# Mutating a minibinder against the PhoH2 PINc domain

The target was the PINc domain of PhoH2 from Mycolicibacterium smegmatis.

Target sequence: RTYVLDTSVLLSDPWACTRFAEHEVVVPLVVISELEAKRHHHELGWFARQALRMFDDMRLEHGRLDQPVPVGTQGGTLHVELNHSDPSVLPAGFRNDSNDARILTVAANLAAEGKHVTLVSKDIPLRV

Starting minibinder: QLIPEDAEIYRARVGEYTLYLFRGVYGVPVVFLDSPELFRAEIIDLVEDLADLPNLSAEDAARTRRRAERRGIEFERLN

Backbone model:
Amino acid sequence: RTYVLDTSVLLSDPWACTRFAEHEVVVPLVVISELEAKRHHHELGWFARQALRMFDDMRLEHGRLDQPVPVGTQGGTLHVELNHSDPSVLPAGFRNDSNDARILTVAANLAAEGKHVTLVSKDIPLRV
Amino acid sequence: QLIPEDAEIYRARVGEYTLYLFRGVYGVPVVFLDSPELFRAEIIDLVEDLADLPNLSAEDAARTRRRAERRGIEFERLN
């Protein structure tokens, strides 16, 4: 399976990318940008810095993260998705510049390629 | 917003873990985790077992739910 993680997951557990067993983990590039924006946040900064350090360490070890690299102990992989941002795959009323829309666009494009995709979040925007 | 207006939303609860499951835009399964902050092996296994439930046929979804309920997972449809 392919799991797309949003920023809230990494702010809750900086090492979440290593916990999806043998599955493929995808982090959209916009998630990296959001983590960078939180680097010096008084409350979230520590978590953002740990996640970014993990990505930096992996990039140094493997050379690049835009292709799958091994993570965890069960054959899982991780990559940062630089592409698949074409908003035309979303309903017109949903096409906006929000980071949530960009993350969903990546997941939708990967699913259109035939991947078995699940989007994982800890940010619950459903609470009315 | 990740949730279509007419999406069926399910809540799955076991211990301190709560998952909200629904079929997102264009059929992408979405899992919201409303639980203590740690990703442990058991929560990941739970996500793997349940994430597809909103996209399964009624028969397969019922089978999946019965298996999960025998493991102590409480299911509720929220809408």
């Amino acid at each position: 399976r392919t799991y797309v993680l949003d920023t809230s997951v990494l702010l809750s557990d900086p090492w979440a990318c290593t916990r999806f067993a043998e599955h493929e983990v995808v982090v959209p590039l916009v998630v990296i940008s959001e983590l960078e924006a939180k680097r010096h946040h008084h409350e979230l900064g520590w978590f953002a810095r740990q996640a970014l350090r993990m990505f930096d360490d992996m990039r140094l070890e493997h050379g690049r993260l835009d292709q799958p690299v091994p993570v965890g102990t069960q054959g899982g992989t991780l990559h940062v998705e630089l592409n698949h941002s074409d908003p035309s795959v979303l309903p017109a009323g949903f096409r906006n510049d929000s980071n949530d829309a960009r993350i969903l666009t990546v997941a939708a494009n990967l699913a259109a390629e035939g991947k078995h995709v699940t989007l994982v979040s800890k940010d619950i925007p459903l609470r009315v | 917003q990740l949730i279509p207006e007419d999406a069926e939303i399910y809540r799955a609860r076991v211990g301190e873990y709560t998952l909200y499951l629904f079929r997102g835009v264009y059929g992408v399964p979405v899992v919201f985790l409303d639980s203590p902050e740690l990703f442990r092996a058991e929560i990941i296994d739970l996500v793997e077992d349940l994430a597809d439930l909103p996209n399964l046929s009624a028969e397969d979804a019922a089978r999946t739910r019965r298996r999960a309920e025998r493991r102590g997972i409480e299911f509720e449809r929220l809408n």

Binding was never measured, and every structure and outcome here is a computed prediction.

## 1. V28F and S35W

Together, V28F and S35W were predicted to be harmless. The binder's loop residue Val28 lay against target Ala107 and Val117, and the larger Phe28 also reached Leu104, Ala108, Ala111 and Leu119. However, binder Trp35 only grazed target Lys122, to which the Ser35 backbone had hydrogen-bonded, and the binder shifted. Gains and losses may have cancelled, and the starting design was retained.

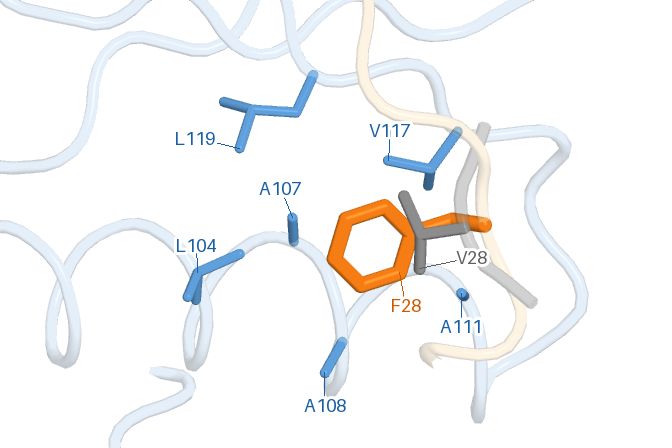
V28F, with the old side chain gray, the new one orange and target residues, including Leu104, Ala107 and Val117, blue. Dashes in these pictures mark polar contacts in a single prediction; a bond that most other predictions lack is treated as absent in the text.

## 2. V28D and D34R

Predicted affinity hardly moved with V28D and D34R. The binder docked differently, with Asp28 beside target His116 instead of the nonpolar Ala107 and Val117. Binder Arg34 formed salt bridges with target Asp100 and Asp123, where Asp34 had lacked a lasting partner, perhaps offsetting the lost hydrophobic contact. Neither mutation was kept.

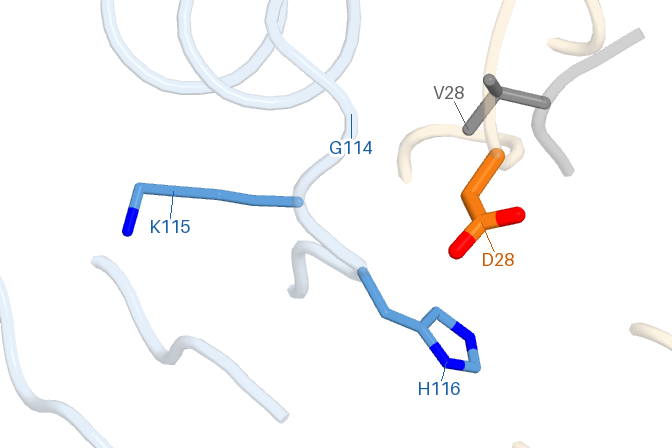
V28D near target Gly114, Lys115 and His116, with the old binder superimposed on the new pose.

## 3. V31H and A51Y

The variant with V31H and A51Y scored below the starting design and was dropped. The backbone of binder Val31 had paired with target Leu119 and Ser121, while binder Ala51, in a helix, rested against target Thr118. Valine favors strands, so replacing it may have weakened the pairing, or tyrosine may have been too bulky. The new complex was too uncertain to tell.

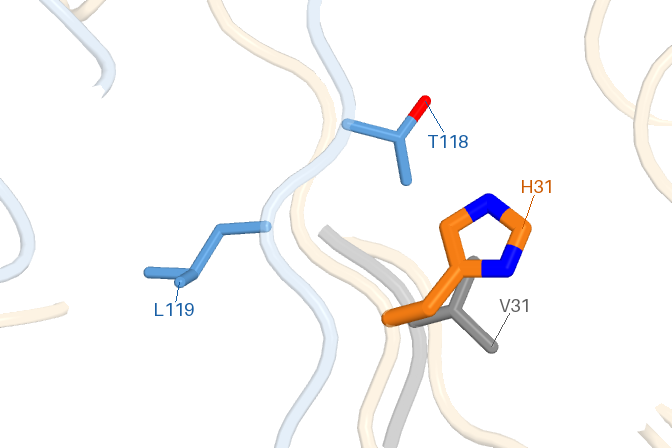
V31H beside target Thr118 and Leu119.

## 4. V31M, I44Q and A51E

V31M, I44Q and A51E were expected to hurt and were discarded. Besides altering positions 31 and 51 again, they put polar glutamine where binder Ile44 had met target Phe20. Losing that hydrophobic contact was a plausible cost, but the binder could not be placed reliably, and no single mutation could be blamed.

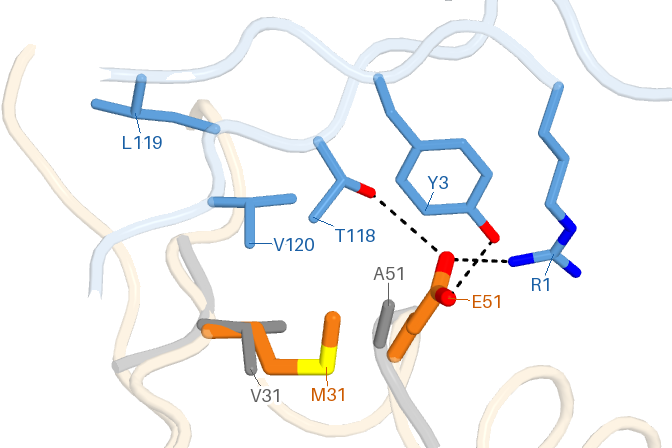
V31M and A51E with target Arg1, Tyr3 and Thr118 to Val120.

## 5. F39K and V47Q

With F39K and V47Q, predicted affinity fell, so the starting design stood. Binder Phe39 had nestled among target Val9, Asp13, Arg19, Phe20 and Lys122, and binder Val47 had touched target Tyr3. Charged or polar groups are costly to bury, which might explain the result, although the model settled on no trustworthy arrangement.

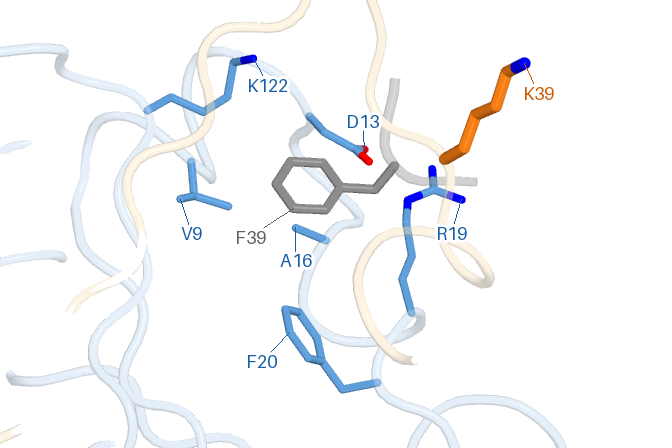
F39K among target Val9, Asp13, Arg19, Phe20 and Lys122.

## 6. Q1I and F32W

Q1I with F32W scored level with the starting design and was not adopted. Binder Phe32 had contacted target Ser121, Ile124 and Pro125; Trp32 spanned Lys122 to Pro125 and hydrogen-bonded to the Asp123 backbone. Binder Ile1 gained a backbone bond to target Leu126. Losses elsewhere, including binder Leu2 against target Leu104, may have balanced these additions.

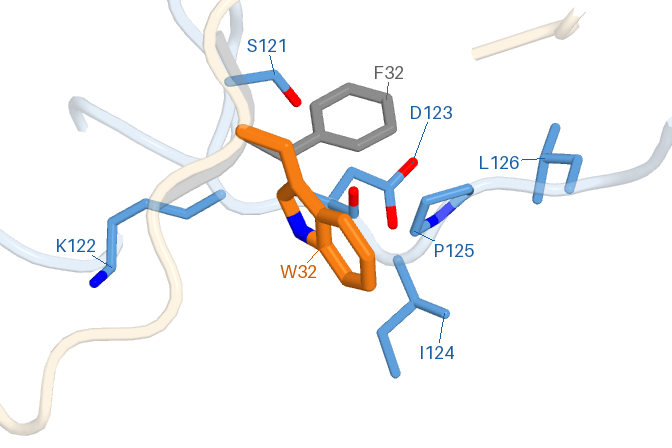
F32W alongside target Ser121 to Leu126.

## 7. Q1L and Y26F

The pair Q1L and Y26F was expected neither to help nor to hurt. Without its hydroxyl, binder residue 26 lost a hydrogen bond to the target's Val89 backbone, but the ring kept target Leu90 and Pro91 and added Phe94, Leu104 and Ala108. This looked like an even trade of polar for hydrophobic contact, while binder position 1 stayed peripheral. Both mutations were set aside.

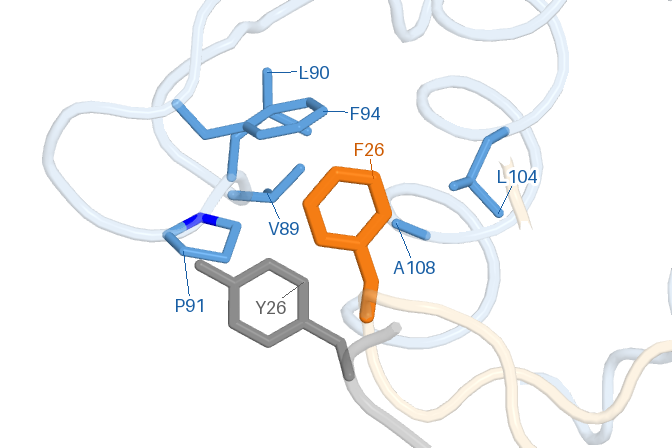
Y26F among target Val89, Leu90, Pro91, Phe94 and Leu104.

## 8. Q1Y and E48R

Q1Y and E48R left predicted affinity about the same and were not kept. Binder Tyr1 reached target Asp6, Asp100, Ile103 and Leu119, whereas Gln1 had merely brushed Phe94. Binder Arg48 avoided the like-charge pairing of Glu48 with target Glu22, but lost hydrogen bonds to target Arg1 and His23. It lay against Arg1, itself positive, which may have limited any benefit.

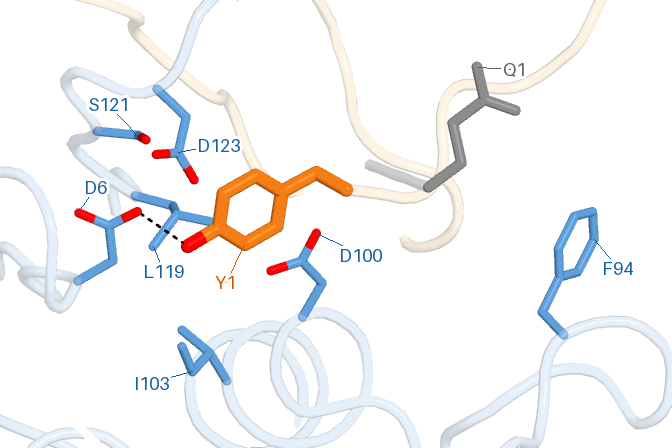
Q1Y near target Asp6, Asp100, Ile103 and Leu119.

## 9. Y20L and E48F

Predicted affinity rose sharply with Y20L and E48F, making this the best design so far. On the binder's helix, Phe48 lay against target Arg1 and Thr118, replacing a glutamate that had sat near target Glu22. Exchanging repulsion for nonpolar contact probably outweighed the lost hydrogen bonds. The binder also shifted, bringing its Val31 to target Thr118 and its Pro36 to target Ser12. Binder position 20 had no lasting target contact before or after, but an indirect contribution remained possible.

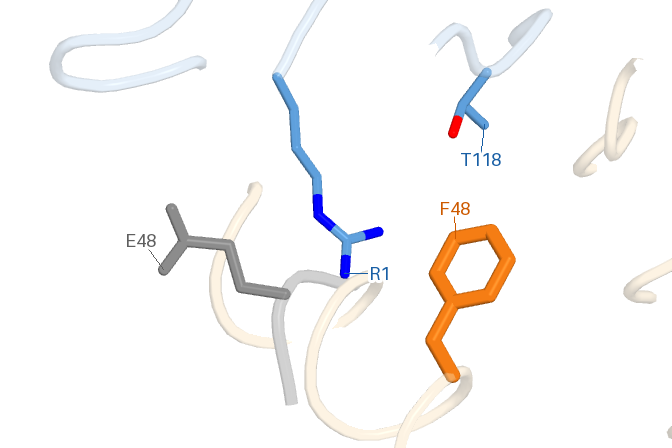
E48F beside target Arg1 and Thr118, with the old binder superimposed on the new pose.

## 10. P29L and F48L

Adding P29L and F48L was predicted to be helpful, and both were carried forward. Binder Pro29 had made a backbone hydrogen bond with target Leu119; Leu29 also bonded to Val117 and leaned on Thr118. Proline lacks an amide hydrogen, so its replacement plausibly extended the strand pairing. Binder Leu48 still touched target Arg1, suggesting that a ring was unnecessary there, and binder Asp45 gained a hydrogen bond to target His23.

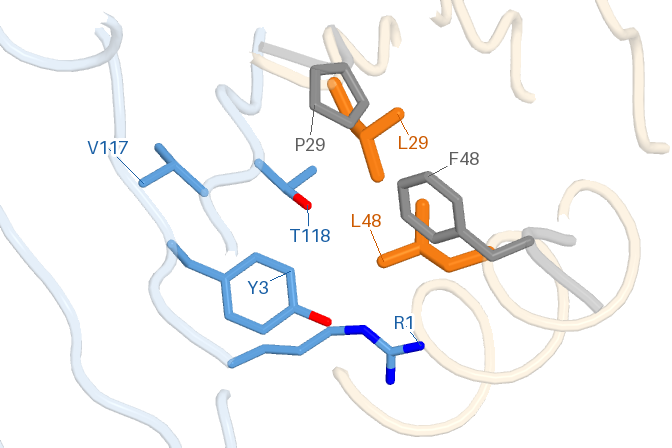
P29L and F48L with target Arg1, Tyr3, Val117 and Thr118.

## 11. L38W and D45Q

L38W and D45Q were expected to reduce affinity greatly and were rejected. Binder Asp45 had formed a salt bridge with target Arg1 and hydrogen bonds with Tyr3 and His23; neutral Gln45 kept only the Tyr3 bond. Binder Trp38 pressed against target Asp13, Trp15 and Arg19, a surface Leu38 had hardly reached, and the binder moved. The broken polar network was a likely cause, though the added bulk could also have mattered.

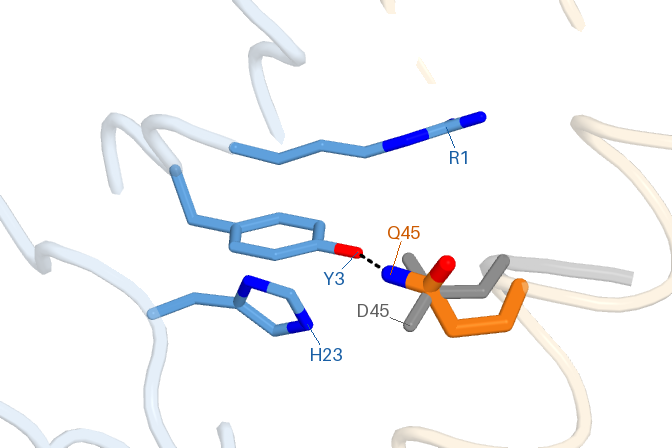
D45Q facing target Arg1, Tyr3 and His23.

## 12. Y26F and L78I

Combining Y26F with L78I gave a variant that scored above the best design so far and replaced it. Binder Phe26 kept the tyrosine's contacts with target Leu90, Pro91 and Leu104 and added Phe94, while binder Ile78 just reached target Val128. Y26F had brought no net gain in variant 7, but by now the hydrogen bond to target Val89 was already gone, so removing the hydroxyl may have cost less. The accompanying mutations also differed, leaving the credit uncertain.

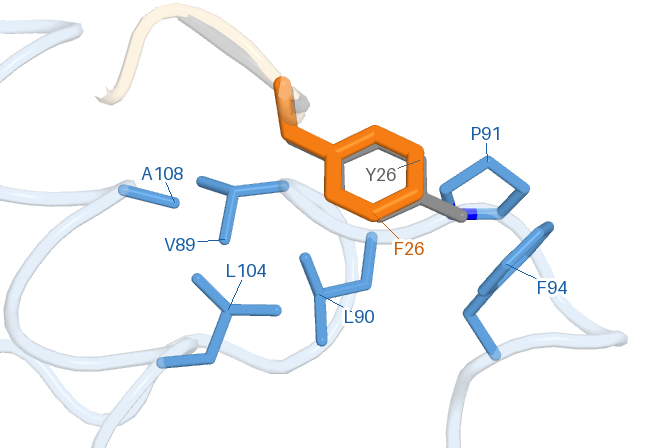
Y26F with target Leu90, Pro91, Phe94 and Leu104.

## 13. F32L and R40N

F32L and R40N were predicted to be harmless but were not retained. Binder Leu32 kept target Ser121 while giving up Asp123, Ile124 and Pro125. Binder Asn40 removed a positive charge close to target Arg19. Either that relief balanced the lost contact, or neither mattered much.

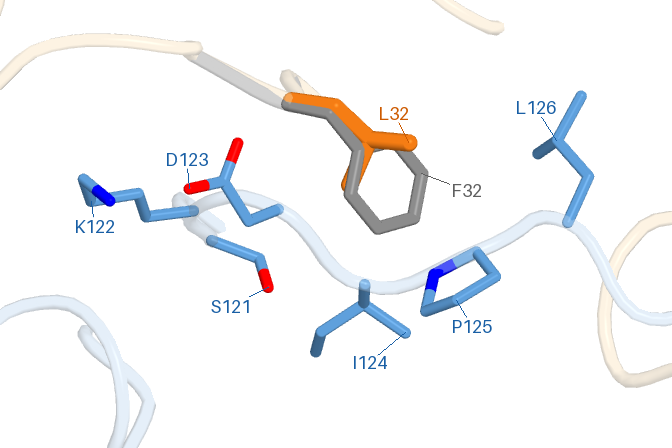
F32L alongside target Ser121 to Leu126.

## 14. V25I, L29R and D45E

As a set, V25I, L29R and D45E were predicted to be harmful and were dropped. Binder Ile25 met target Leu104 as valine had. Binder Arg29 preserved the backbone pairing but brought positive charge near target Arg1. The binder's longer Glu45 kept the salt bridge to that arginine yet lost the hydrogen bond to target His23. Either change could have contributed, as could binder Leu2 leaving target Asp100, Ala101 and Leu104.

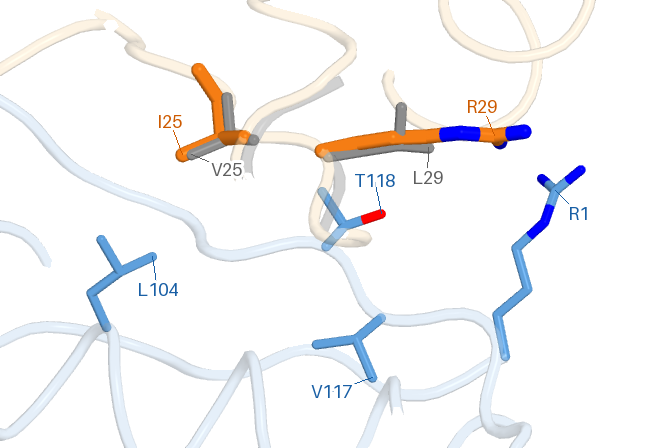
L29R and V25I with target Arg1, Leu104, Val117 and Thr118.

## 15. F22Y, R40Y and D45E

Predicted affinity fell with F22Y, R40Y and D45E, and none was kept. Neither new tyrosine engaged the target consistently. Binder Glu45 held target His23 this time but lost Arg1 and Tyr3. As in variant 14, glutamate reproduced only part of the aspartate's network, suggesting that length mattered as well as charge.

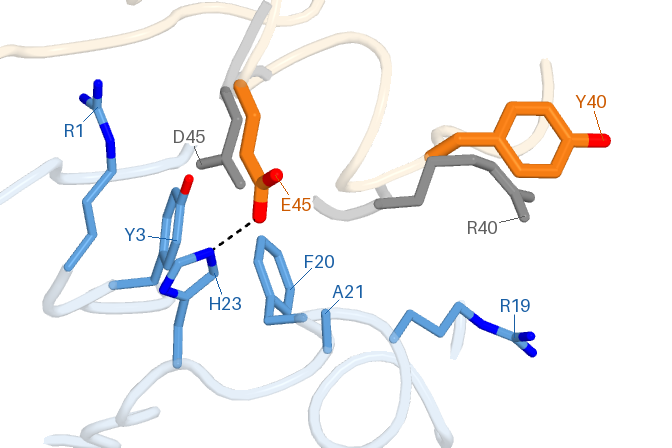
D45E and R40Y near target Arg1, Tyr3, Arg19 and His23.

## 16. Y17G, L33A and F39I

Y17G, L33A and F39I were together expected to enhance affinity and were all adopted. Binder Phe39 had by now been touching target Val9 and the polar Ser12, Asp13 and Lys122. Ile39 instead met Val9, Phe20 and Val120, a hydrophobic match that may explain the gain, though it was not tested alone. Binder Ala33 preserved the backbone bond to target Ser121, and binder position 17 remained without a regular target partner.

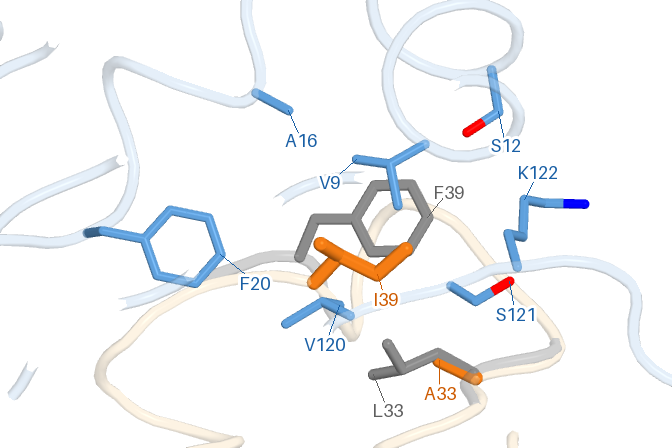
F39I and L33A with target Val9, Phe20, Val120 and Ser121.

## 17. V28F and P36W

The V28F and P36W variant scored below the best design so far and was discarded. Binder Phe28 added target Leu119 to the valine's contacts, but binder Val25 and Phe26 both lost target Leu104. Binder Trp36 stayed on target Ser12 and exchanged Lys122 for Asp13. The larger ring at 28 may have displaced its neighbors, but V28F had been tolerated in variant 1, so the tryptophan or the changed background could have been responsible.

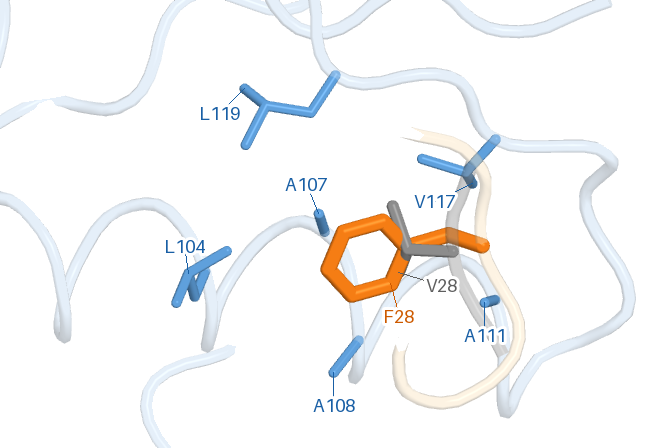
V28F among target Leu104, Ala107, Ala108, Val117 and Leu119.

## The resulting design and what this target wants

Variant 16 was the best overall, with predicted affinity far above the start. It carried Y17G, Y20L, Y26F, P29L, L33A, F39I, E48L and L78I.

Final sequence: QLIPEDAEIYRARVGEGTLLLFRGVFGVLVVFADSPELIRAEIIDLVLDLADLPNLSAEDAARTRRRAERRGIEFERIN

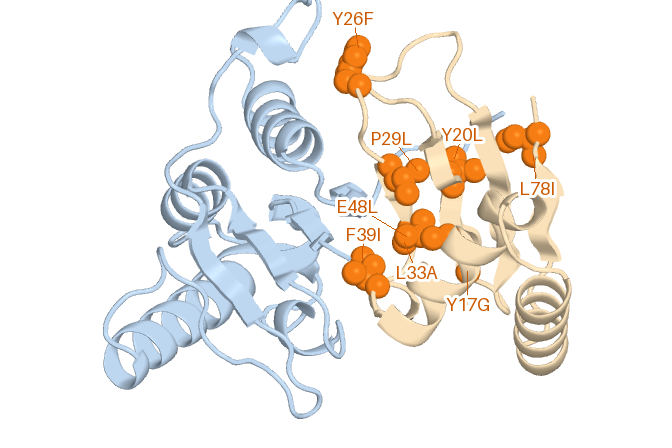
The final complex, with the target pale blue, the binder pale orange and side chains that differ from the start as orange spheres.

Because mutations always came in groups, preferences at single positions remain inferences. The predictions favored a binder strand, residues 29 to 33, paired through its backbone with target Val117, Leu119 and Ser121. Leucine at 29 supplied the amide hydrogen that proline lacked, valine suited 31, and alanine sufficed at 33. Position 32 tolerated larger and smaller hydrophobic side chains.

Around that strand, the predictions favored nonpolar binder residues: Phe26 against target Leu90, Pro91 and Phe94; Val28 against target Ala107 and Val117; Ile39 and Ile44 against target Phe20 and Val120; and Leu48 against target Arg1, Tyr3 and Thr118. The main polar anchor was binder Asp45, whose short acidic side chain engaged target Arg1, Tyr3 and His23 together.

They disfavored replacing binder Asp45 or Val31, placing glutamate at 48 or arginine at 29 near like charges, and making 39, 44 or 47 polar. Enlarging binder Ala51, or putting tryptophan at 36 or 38, also went with lower predicted affinity: additional contact from a bulky side chain was not enough to make a better design.